Edits to a minibinder against a MADF domain-containing protein

The target was a MADF domain-containing protein from Papilionoidea.

Target sequence: MAKWSEDKTIKFVSEYVVHKCLWNFKNHLYKNKQARHSSYTAIKEAMDIPGLDVNAVITEIKNIRSTYSQEVKKINDSMKSGAGADSIYRPSVKWFDILHDVLRSVNLENRRRVIWYDFFLT

Starting binder sequence: MTETLTAEVRVGGRRYRLSVRVPRRRARRMRRILRRAARYVRAALAAEDLLEFGEALERAVDYLEDLEDEAWDAFWRIMSRRLERVERAQ

Co-folded model of the target and the binder:
């Protein structure tokens, strides 16, 4: 989001990842609309930004997830070039690792798409 | 007073249908939502691994979270069956 500082965006992602029902489709509350709404409200309150409403929180989550997916695609594309480990694309957005850490825990059983990134980061 | 909308997607020779009851005044908006969600629903139903499924499902949920409870439950029954198949294939 162009309006937010980097620190605010990091805070937003940090609050988002606390609410497993908003991203962990294996979480028993993922399909619970009341739990999802409570989570959106909690994120809004934690951000404490004047004028921020639940719809804006939902929109920002969508933007964050879209950007995350684009960054993962860049990583995957950079591996197709046959480049060595030192030339693999590294995301520049500061919140990437925060979100990636929780999403990889959901997706660790799919080792073909994400494990190479985690391997090179260690 | 109410209108029943039907959305359908086809994946791998299978047809999946969702019926959504909405007040007549909301029908145009709901049709647009169902059309926009269809791409992600197809992607979720075609997903071969948990990463693909999760990314597509989250996008579909972004559009479909406003469904009334009956339609939401029906949507989730479809998604849960696909999730089970994806998990077995892992």
């Amino acid at each position: 989001m162009a309006k937010w500082s980097e620190d605010k965006t990091i805070k937003f992602v940090s609050e988002y990842v606390v609410h497993k029902c908003l991203w962990n489709f294996k979480n028993h509350l993922y399909k619970n609309k009341q739990a999802r709404h409570s989570s959106y409200t909690a994120i809004k309150e934690a951000m404490d930004i004047p004028g921020l409403d639940v719809n804006a929180v939902i929109t920002e989550i969508k933007n964050i997830r879209s950007t995350y997916s684009q960054e993962v695609k860049k990583i995957n594309d950079s591996m197709k070039s046959g480049a060595g480990a030192d030339s693999i694309y590294r995301p520049s957005v500061k919140w990437f690792d925060i979100l990636h850490d929780v999403l990889r825990s959901v997706n660790l059983e799919n080792r073909r798409r994400v494990i190479w990134y985690d391997f090179f980061l260690t | 007073m109410t209108e029943t909308l039907t959305a359908e997607v086809r994946v791998g020779g299978r047809r999946y249908r969702l019926s959504v009851r909405v007040p007549r005044r909301r029908a145009r908006r709901m049709r647009r939502i169902l059309r926009r969600a269809a791409r992600y629903v197809r992607a979720a139903l075609a997903a071969e691994d948990l990463l693909e499924f999760g990314e597509a499902l989250e996008r579909a949920v972004d559009y479909l979270e406003d469904l009334e409870d009956e339609a939401w439950d029906a949507f989730w029954r479809i998604m849960s069956r696909r999730l089970e198949r994806v998990e077995r294939a892992q």

Binding was never measured; all structures and outcomes described here came from a structure prediction model.

Round 1 changed binder leucine 51 to methionine, glutamate 65 to phenylalanine and glutamate 68 to aspartate. The model suggested lower affinity, and the starting design remained the current lead. Binder Glu65 had formed a salt bridge with target Arg36 and a hydrogen bond with target Tyr40. Phenylalanine could make neither and lay against target Ile58 in a shifted pose, a plausible source of the decline. Binder Met51 also lacked the leucine's contact with target Arg113.

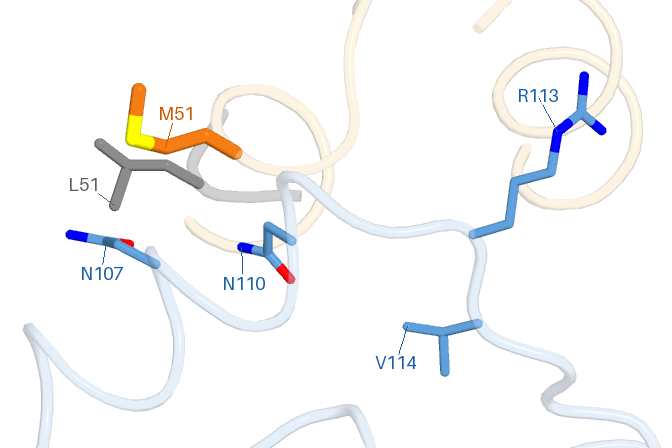
Binder leucine 51 to methionine near target Asn107 and Arg113, with the old side chain gray, the new one orange and target residues blue. Throughout, dashed lines are the polar contacts of just the one model drawn; the text counts only contacts that most of the models share.

In round 2, with binder tryptophan 72 changed to tyrosine and glutamate 87 to arginine, predicted binding appeared greatly diminished, and both edits were dropped. The complex could not be modelled reliably. Binder Trp72 had rested against target Lys31 and Lys33 and hydrogen-bonded to the Lys31 backbone, a geometry tyrosine may not reproduce. Arginine also put a positive charge where binder Glu87 had paired with target Lys26.

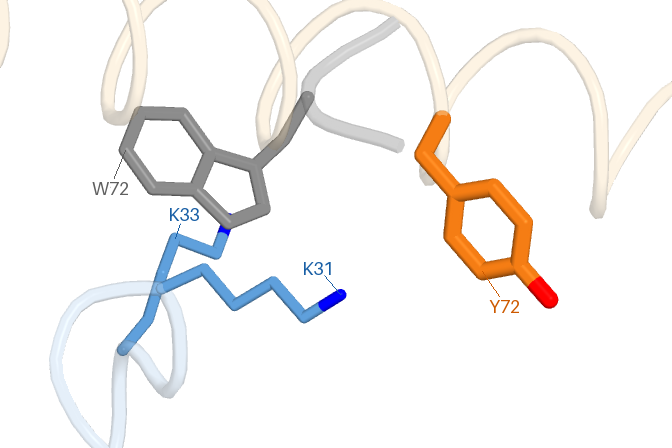
Binder tryptophan 72 to tyrosine, overlaid on the lead's pose, with target Lys31 and Lys33.

Round 3 changed binder glutamate 58 to arginine, tryptophan 72 to phenylalanine and tryptophan 76 to glutamate: predicted binding was far down against the current lead, which was kept. Again the binder's placement was uncertain. Phenylalanine lacked the ring NH of binder Trp72, and glutamate offered little of the nonpolar surface that binder Trp76 had laid against target Tyr30 and Lys31.

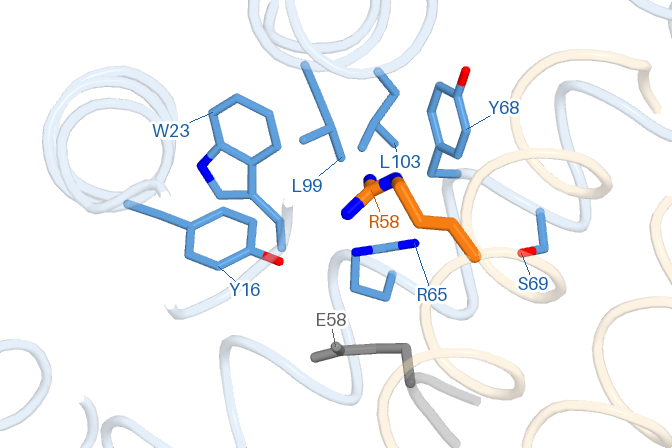
Binder glutamate 58 to arginine, overlaid on the lead's pose, with target Arg65, Tyr68 and Ser69.

For round 4, binder leucine 57 to tyrosine and glutamine 90 to tyrosine, the model suggested much lower affinity, and neither was retained. No dependable complex emerged. Binder Gln90 had only grazed the target, whereas binder Leu57 had sat against target Phe25 and Tyr30, where a larger, polar ring may have fitted poorly.

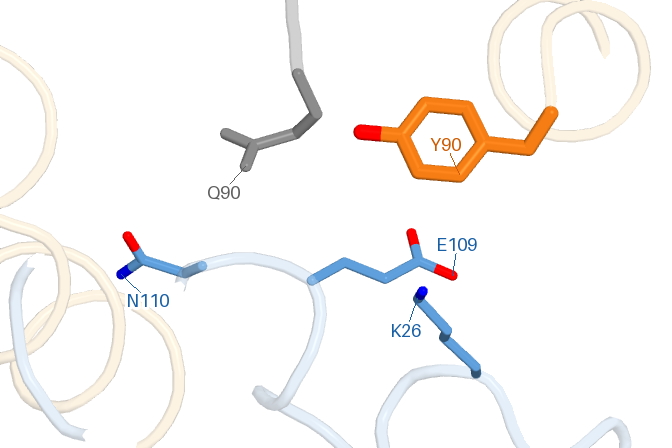
Binder glutamine 90 to tyrosine, overlaid on the lead's pose, with target Lys26, Glu109 and Asn110.

In round 5, with binder aspartate 62 changed to phenylalanine and leucine 67 to threonine, predicted binding appeared enhanced, and this design became the current lead. The aspartate had scarcely reached target Lys62, but the phenylalanine packed against both it and target Ile61. A ring suits such a surface, since much of a lysine side chain is hydrocarbon. Binder Thr67 preserved the backbone hydrogen bond to target Lys33. The new packing was the likelier cause, although neither edit was tested alone.

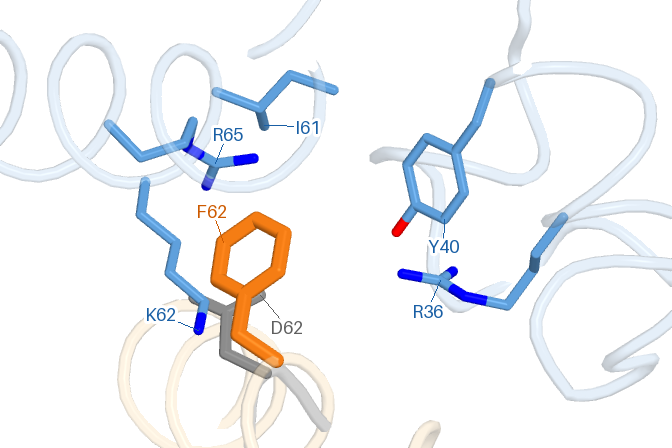
Binder aspartate 62 to phenylalanine, with target Ile61, Lys62 and Arg65.

Round 6 changed binder leucine 51 to aspartate, leucine 57 to tyrosine and leucine 83 to aspartate: predicted binding was down, and the current lead stood. Binder Asp83 gave up the leucine's nonpolar contact with target Phe25, while binder Tyr57 still met target Phe25 and Tyr30. The pose moved, and although binder Asp51 gained a hydrogen bond to target Asn76, binder Glu55 lost its bonds to target Arg65 and Ser69.

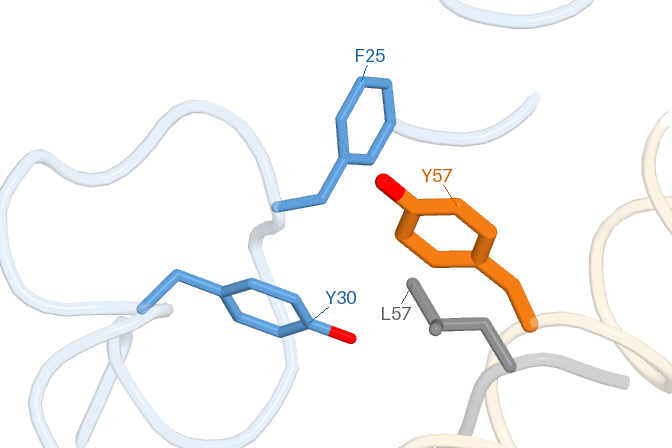
Binder leucine 57 to tyrosine, with target Phe25 and Tyr30.

For round 7, binder leucine 50 to threonine, arginine 59 to tyrosine and glutamine 90 to aspartate, the model suggested that affinity stayed about where it was, and the lead was unchanged. Binder Thr50 hydrogen-bonded to target Glu109, and binder Asp90 paired with target Lys26. However, that aspartate also approached the like charge of target Glu109, and binder Tyr59 lacked the arginine's hydrogen bond to target Ser69. Gains and losses may have cancelled.

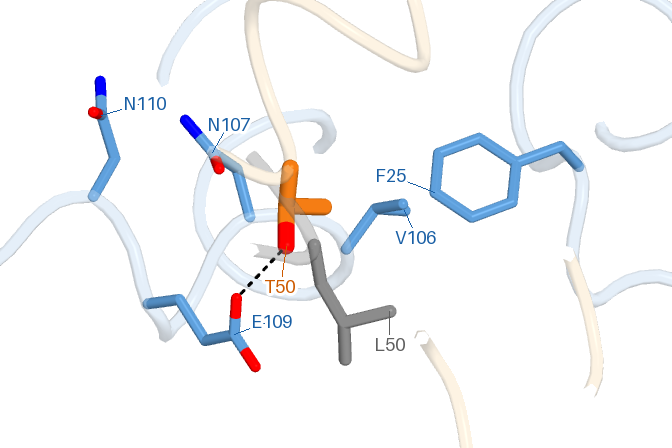
Binder leucine 50 to threonine, with target Phe25, Asn107 and Glu109.

In round 8, with binder glutamate 58 changed to arginine alone, predicted binding appeared enhanced, and the edit was carried forward. The contacts did not explain this. A hydrogen bond to target Tyr30 and a salt bridge to target Arg65 were lost, and the new arginine lay against Arg65 despite their shared charge. The result did suggest that the tryptophan replacements had been the main difficulty in round 3.

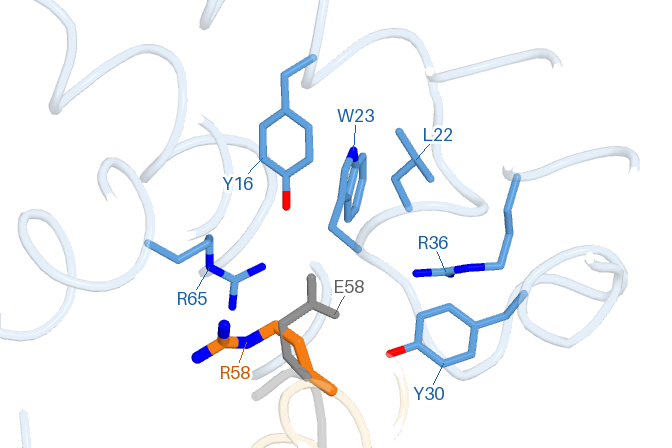
Binder glutamate 58 to arginine, with target Tyr30, Arg36 and Arg65.

Round 9 changed binder leucine 51 to alanine, arginine 58 to tyrosine and tryptophan 76 to methionine: predicted binding was up, giving a new current lead. Binder Tyr58 packed against target Ile61 and Arg65 and hydrogen-bonded to the backbone of target Lys62. It plausibly helped by adding these contacts while removing a repulsive charge. Binder Met76 maintained contact with target Tyr30 and Lys31, and binder Ala51, like the leucine, made only marginal contact.

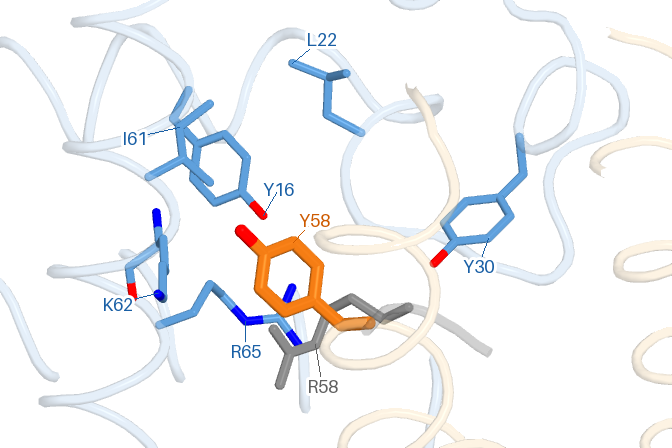
Binder arginine 58 to tyrosine, with target Ile61, Lys62 and Arg65.

For round 10, binder phenylalanine 53 to methionine, phenylalanine 62 to tyrosine and glutamine 90 to lysine, the model suggested much lower affinity, and the edits were discarded. Binder Tyr62 kept the phenylalanine's contacts with target Ile58 and Lys62, and binder Lys90 reached target Glu109. The clearest loss was at binder position 53, where flexible methionine failed to hold the ring's contact with target Phe25.

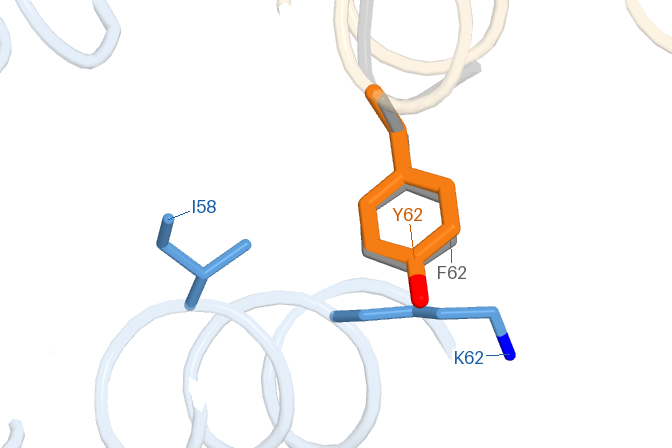
Binder phenylalanine 62 to tyrosine, with target Ile58 and Lys62.

In round 11, with binder aspartate 49 changed to proline, glutamate 55 to glycine and glutamate 65 to tyrosine, predicted binding appeared greatly diminished, and the current lead was kept. The model gave no trustworthy arrangement. The edits removed the acids that had bonded to target Arg65 and Ser69 (binder Glu55) and to target Arg36 and Tyr40 (binder Glu65). Glycine may also have weakened the binder's helix.

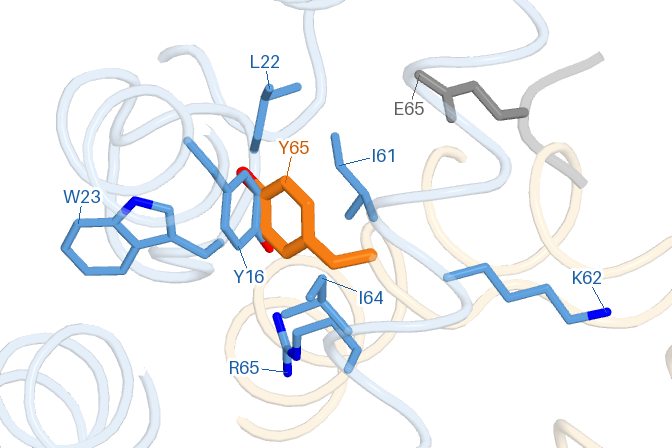
Binder glutamate 65 to tyrosine, overlaid on the lead's pose, with target Ile61, Lys62 and Arg65.

Round 12 changed binder leucine 50 to isoleucine and leucine 57 to tyrosine: predicted binding was down, and neither edit was adopted. Binder Ile50 stayed on target Phe25 but traded contacts with target Lys26 and Asn107 for one with Asn110. Binder Tyr57 kept the leucine's partners, yet binder Met76 lost contact with target Tyr30, perhaps through crowding by the larger ring.

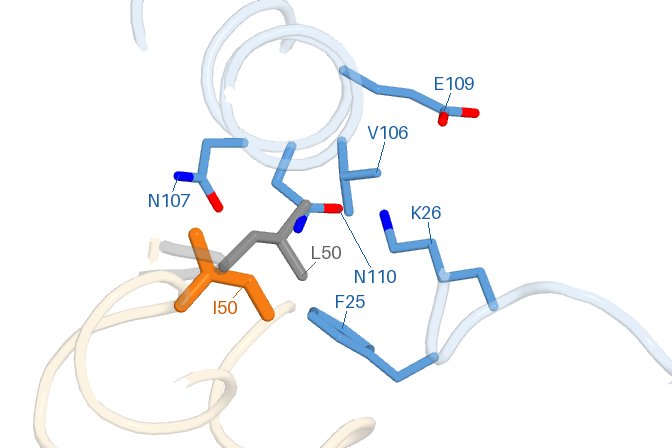
Binder leucine 50 to isoleucine, with target Phe25, Lys26, Asn107 and Asn110.

For round 13, binder tyrosine 58 to glutamate, valine 61 to isoleucine and methionine 76 to tryptophan, the model suggested much lower affinity, and the lead was unchanged. Binder Glu58 bonded to target Tyr30 and Arg36 but lacked the tyrosine's hold on target Ile61 and the Lys62 backbone, which may have mattered more. The other new side chains kept their predecessors' contacts, while binder Phe53 came away from target Phe25.

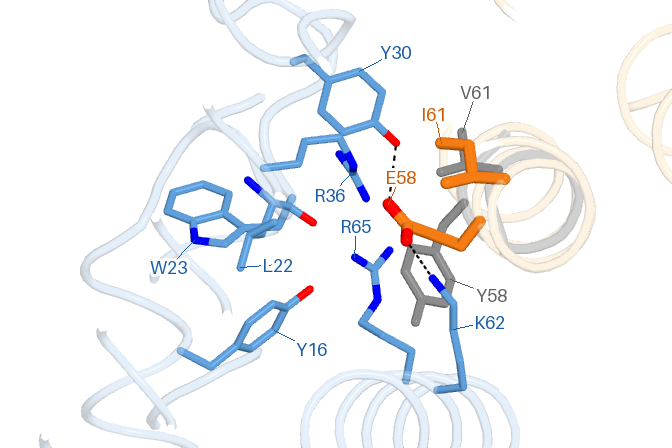
Binder tyrosine 58 to glutamate and valine 61 to isoleucine, with target Tyr30, Arg36, Lys62 and Arg65.

In round 14, with binder phenylalanine 53 changed to methionine, tyrosine 58 to valine and tyrosine 63 to isoleucine, predicted binding appeared greatly diminished, and the edits were dropped. Binder Met53 again missed target Phe25, and the short Val58 touched only target Arg65. Binder Tyr63 had had little contact to lose. The pose shifted, consistent with the removal of two aromatic anchors.

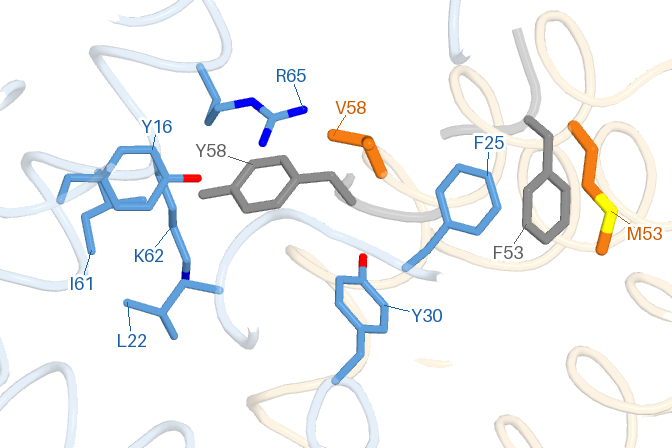
Binder tyrosine 58 to valine and phenylalanine 53 to methionine, with target Phe25, Ile61, Lys62 and Arg65.

Round 15 changed only binder leucine 50 to tyrosine: predicted binding was far down against the current lead, which stood. The tyrosine retained contacts with target Phe25, Lys26 and Asn107 and added a hydrogen bond to Lys26, so the contacts did not account for the drop.

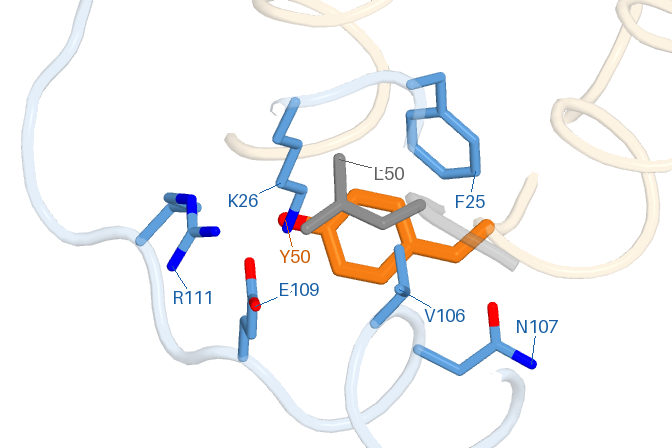
Binder leucine 50 to tyrosine, with target Phe25, Lys26 and Asn107.

For round 16, binder glutamate 55 to phenylalanine, phenylalanine 62 to glutamate and glutamine 90 to arginine, the model suggested lower affinity, and none was retained. Binder Phe55 could not replace the glutamate's bonds to target Arg65 and Ser69. Binder Glu62 lost contact with target Ile58 and formed no salt bridge with target Lys62, and binder Arg90 found no stable partner. Both ring and acid seemed better suited to their previous sites.

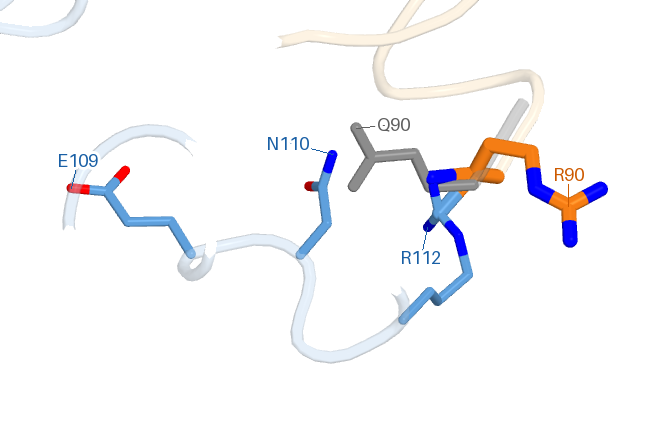
Binder glutamine 90 to arginine, with target Glu109, Asn110 and Arg112.

In round 17, with binder leucine 50 changed to methionine and glutamate 68 to phenylalanine, predicted binding appeared greatly diminished, and the current lead was kept. Binder Met50 met target Phe25, Lys26 and Asn107 as leucine had, and binder position 68 still only brushed target Lys33, leaving the decline unexplained.

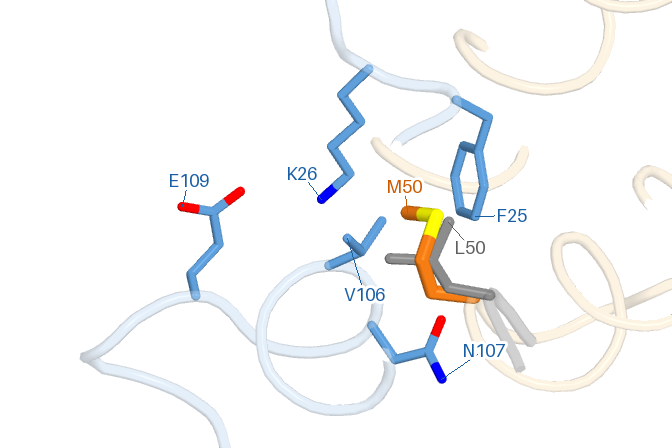
Binder leucine 50 to methionine, with target Phe25, Lys26 and Asn107.

Round 18 changed binder tyrosine 58 to phenylalanine, methionine 76 to glutamine and glutamine 90 to arginine: predicted binding was far down, and the edits were discarded. The complex could not be placed with confidence. Phenylalanine lacked the hydroxyl that had presumably bonded to the backbone of target Lys62, and glutamine brought a polar amide to the packing site on target Tyr30 and Lys31. Either could have contributed.

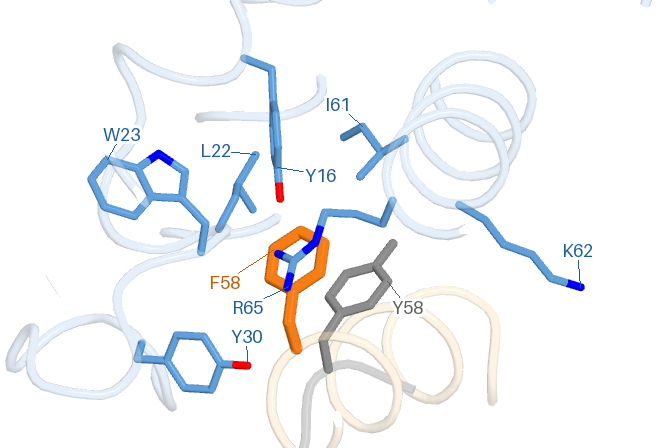
Binder tyrosine 58 to phenylalanine, overlaid on the lead's pose, with target Ile61, Lys62 and Arg65.

For round 19, binder leucine 50 to tyrosine, phenylalanine 62 to tyrosine and valine 86 to leucine, the model suggested higher affinity, and this design became the current lead. Binder Tyr50 kept the leucine's contacts and extended to target Asn110, while binder Tyr62 stayed on target Ile58 and Lys62. Binder Leu86, like the valine, had no persistent target contact, and binder Glu87 lost its salt bridge to target Lys26. Because Tyr50 alone had been strongly unfavorable, the gain seemed to depend on the combination, for reasons the contacts did not reveal.

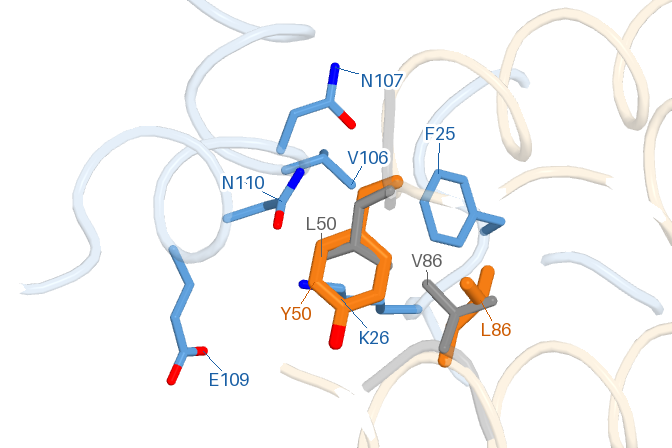
Binder leucine 50 to tyrosine and valine 86 to leucine, with target Phe25, Lys26, Asn107 and Asn110.

The round 19 design was the best overall, with a confidently modelled interface and predicted binding far better than at the start. It differed from the starting binder at Tyr50, Ala51, Tyr58, Tyr62, Thr67, Met76 and Leu86.

Final binder sequence: MTETLTAEVRVGGRRYRLSVRVPRRRARRMRRILRRAARYVRAALAAEDYAEFGEALYRAVYYLEDTEDEAWDAFMRIMSRRLERLERAQ

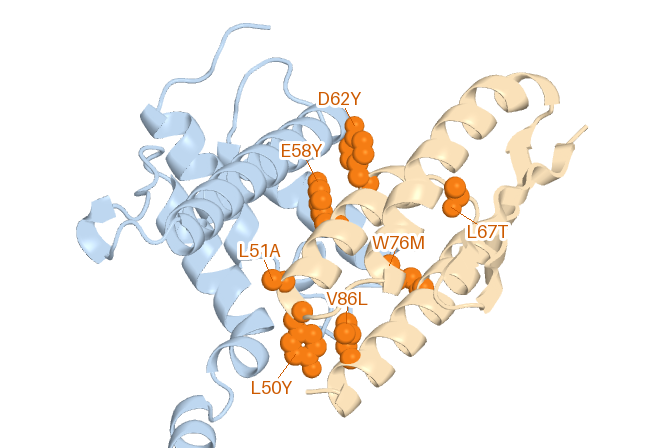
The final complex, with the target pale blue, the binder pale orange and side chains that differ from the start as orange spheres.

Overall, the predictions favored nonpolar cover for target Phe25, Tyr30 and Lys31, supplied by binder Phe53, Leu57, Val61, Met76 and Leu83, with Trp72 also bonding to the target Lys31 backbone. Against target Ile58, Ile61, Lys62 and Arg65, they favored tyrosine at binder position 58 and an aromatic ring at 62, rather than acids, despite the positive charges nearby. Acids were favored at binder positions 55 and 65, facing target Arg65 and Arg36, and binder Asp69, never edited, paired with target Lys33.

The predictions argued against replacing binder Trp72, Glu55 or Glu65, and against methionine at binder position 53, tyrosine at 57 or polar residues at 76 and 83, although each was tested only alongside other edits. Binder position 50 depended on context, with tyrosine favored only in the company of Tyr62 and Leu86.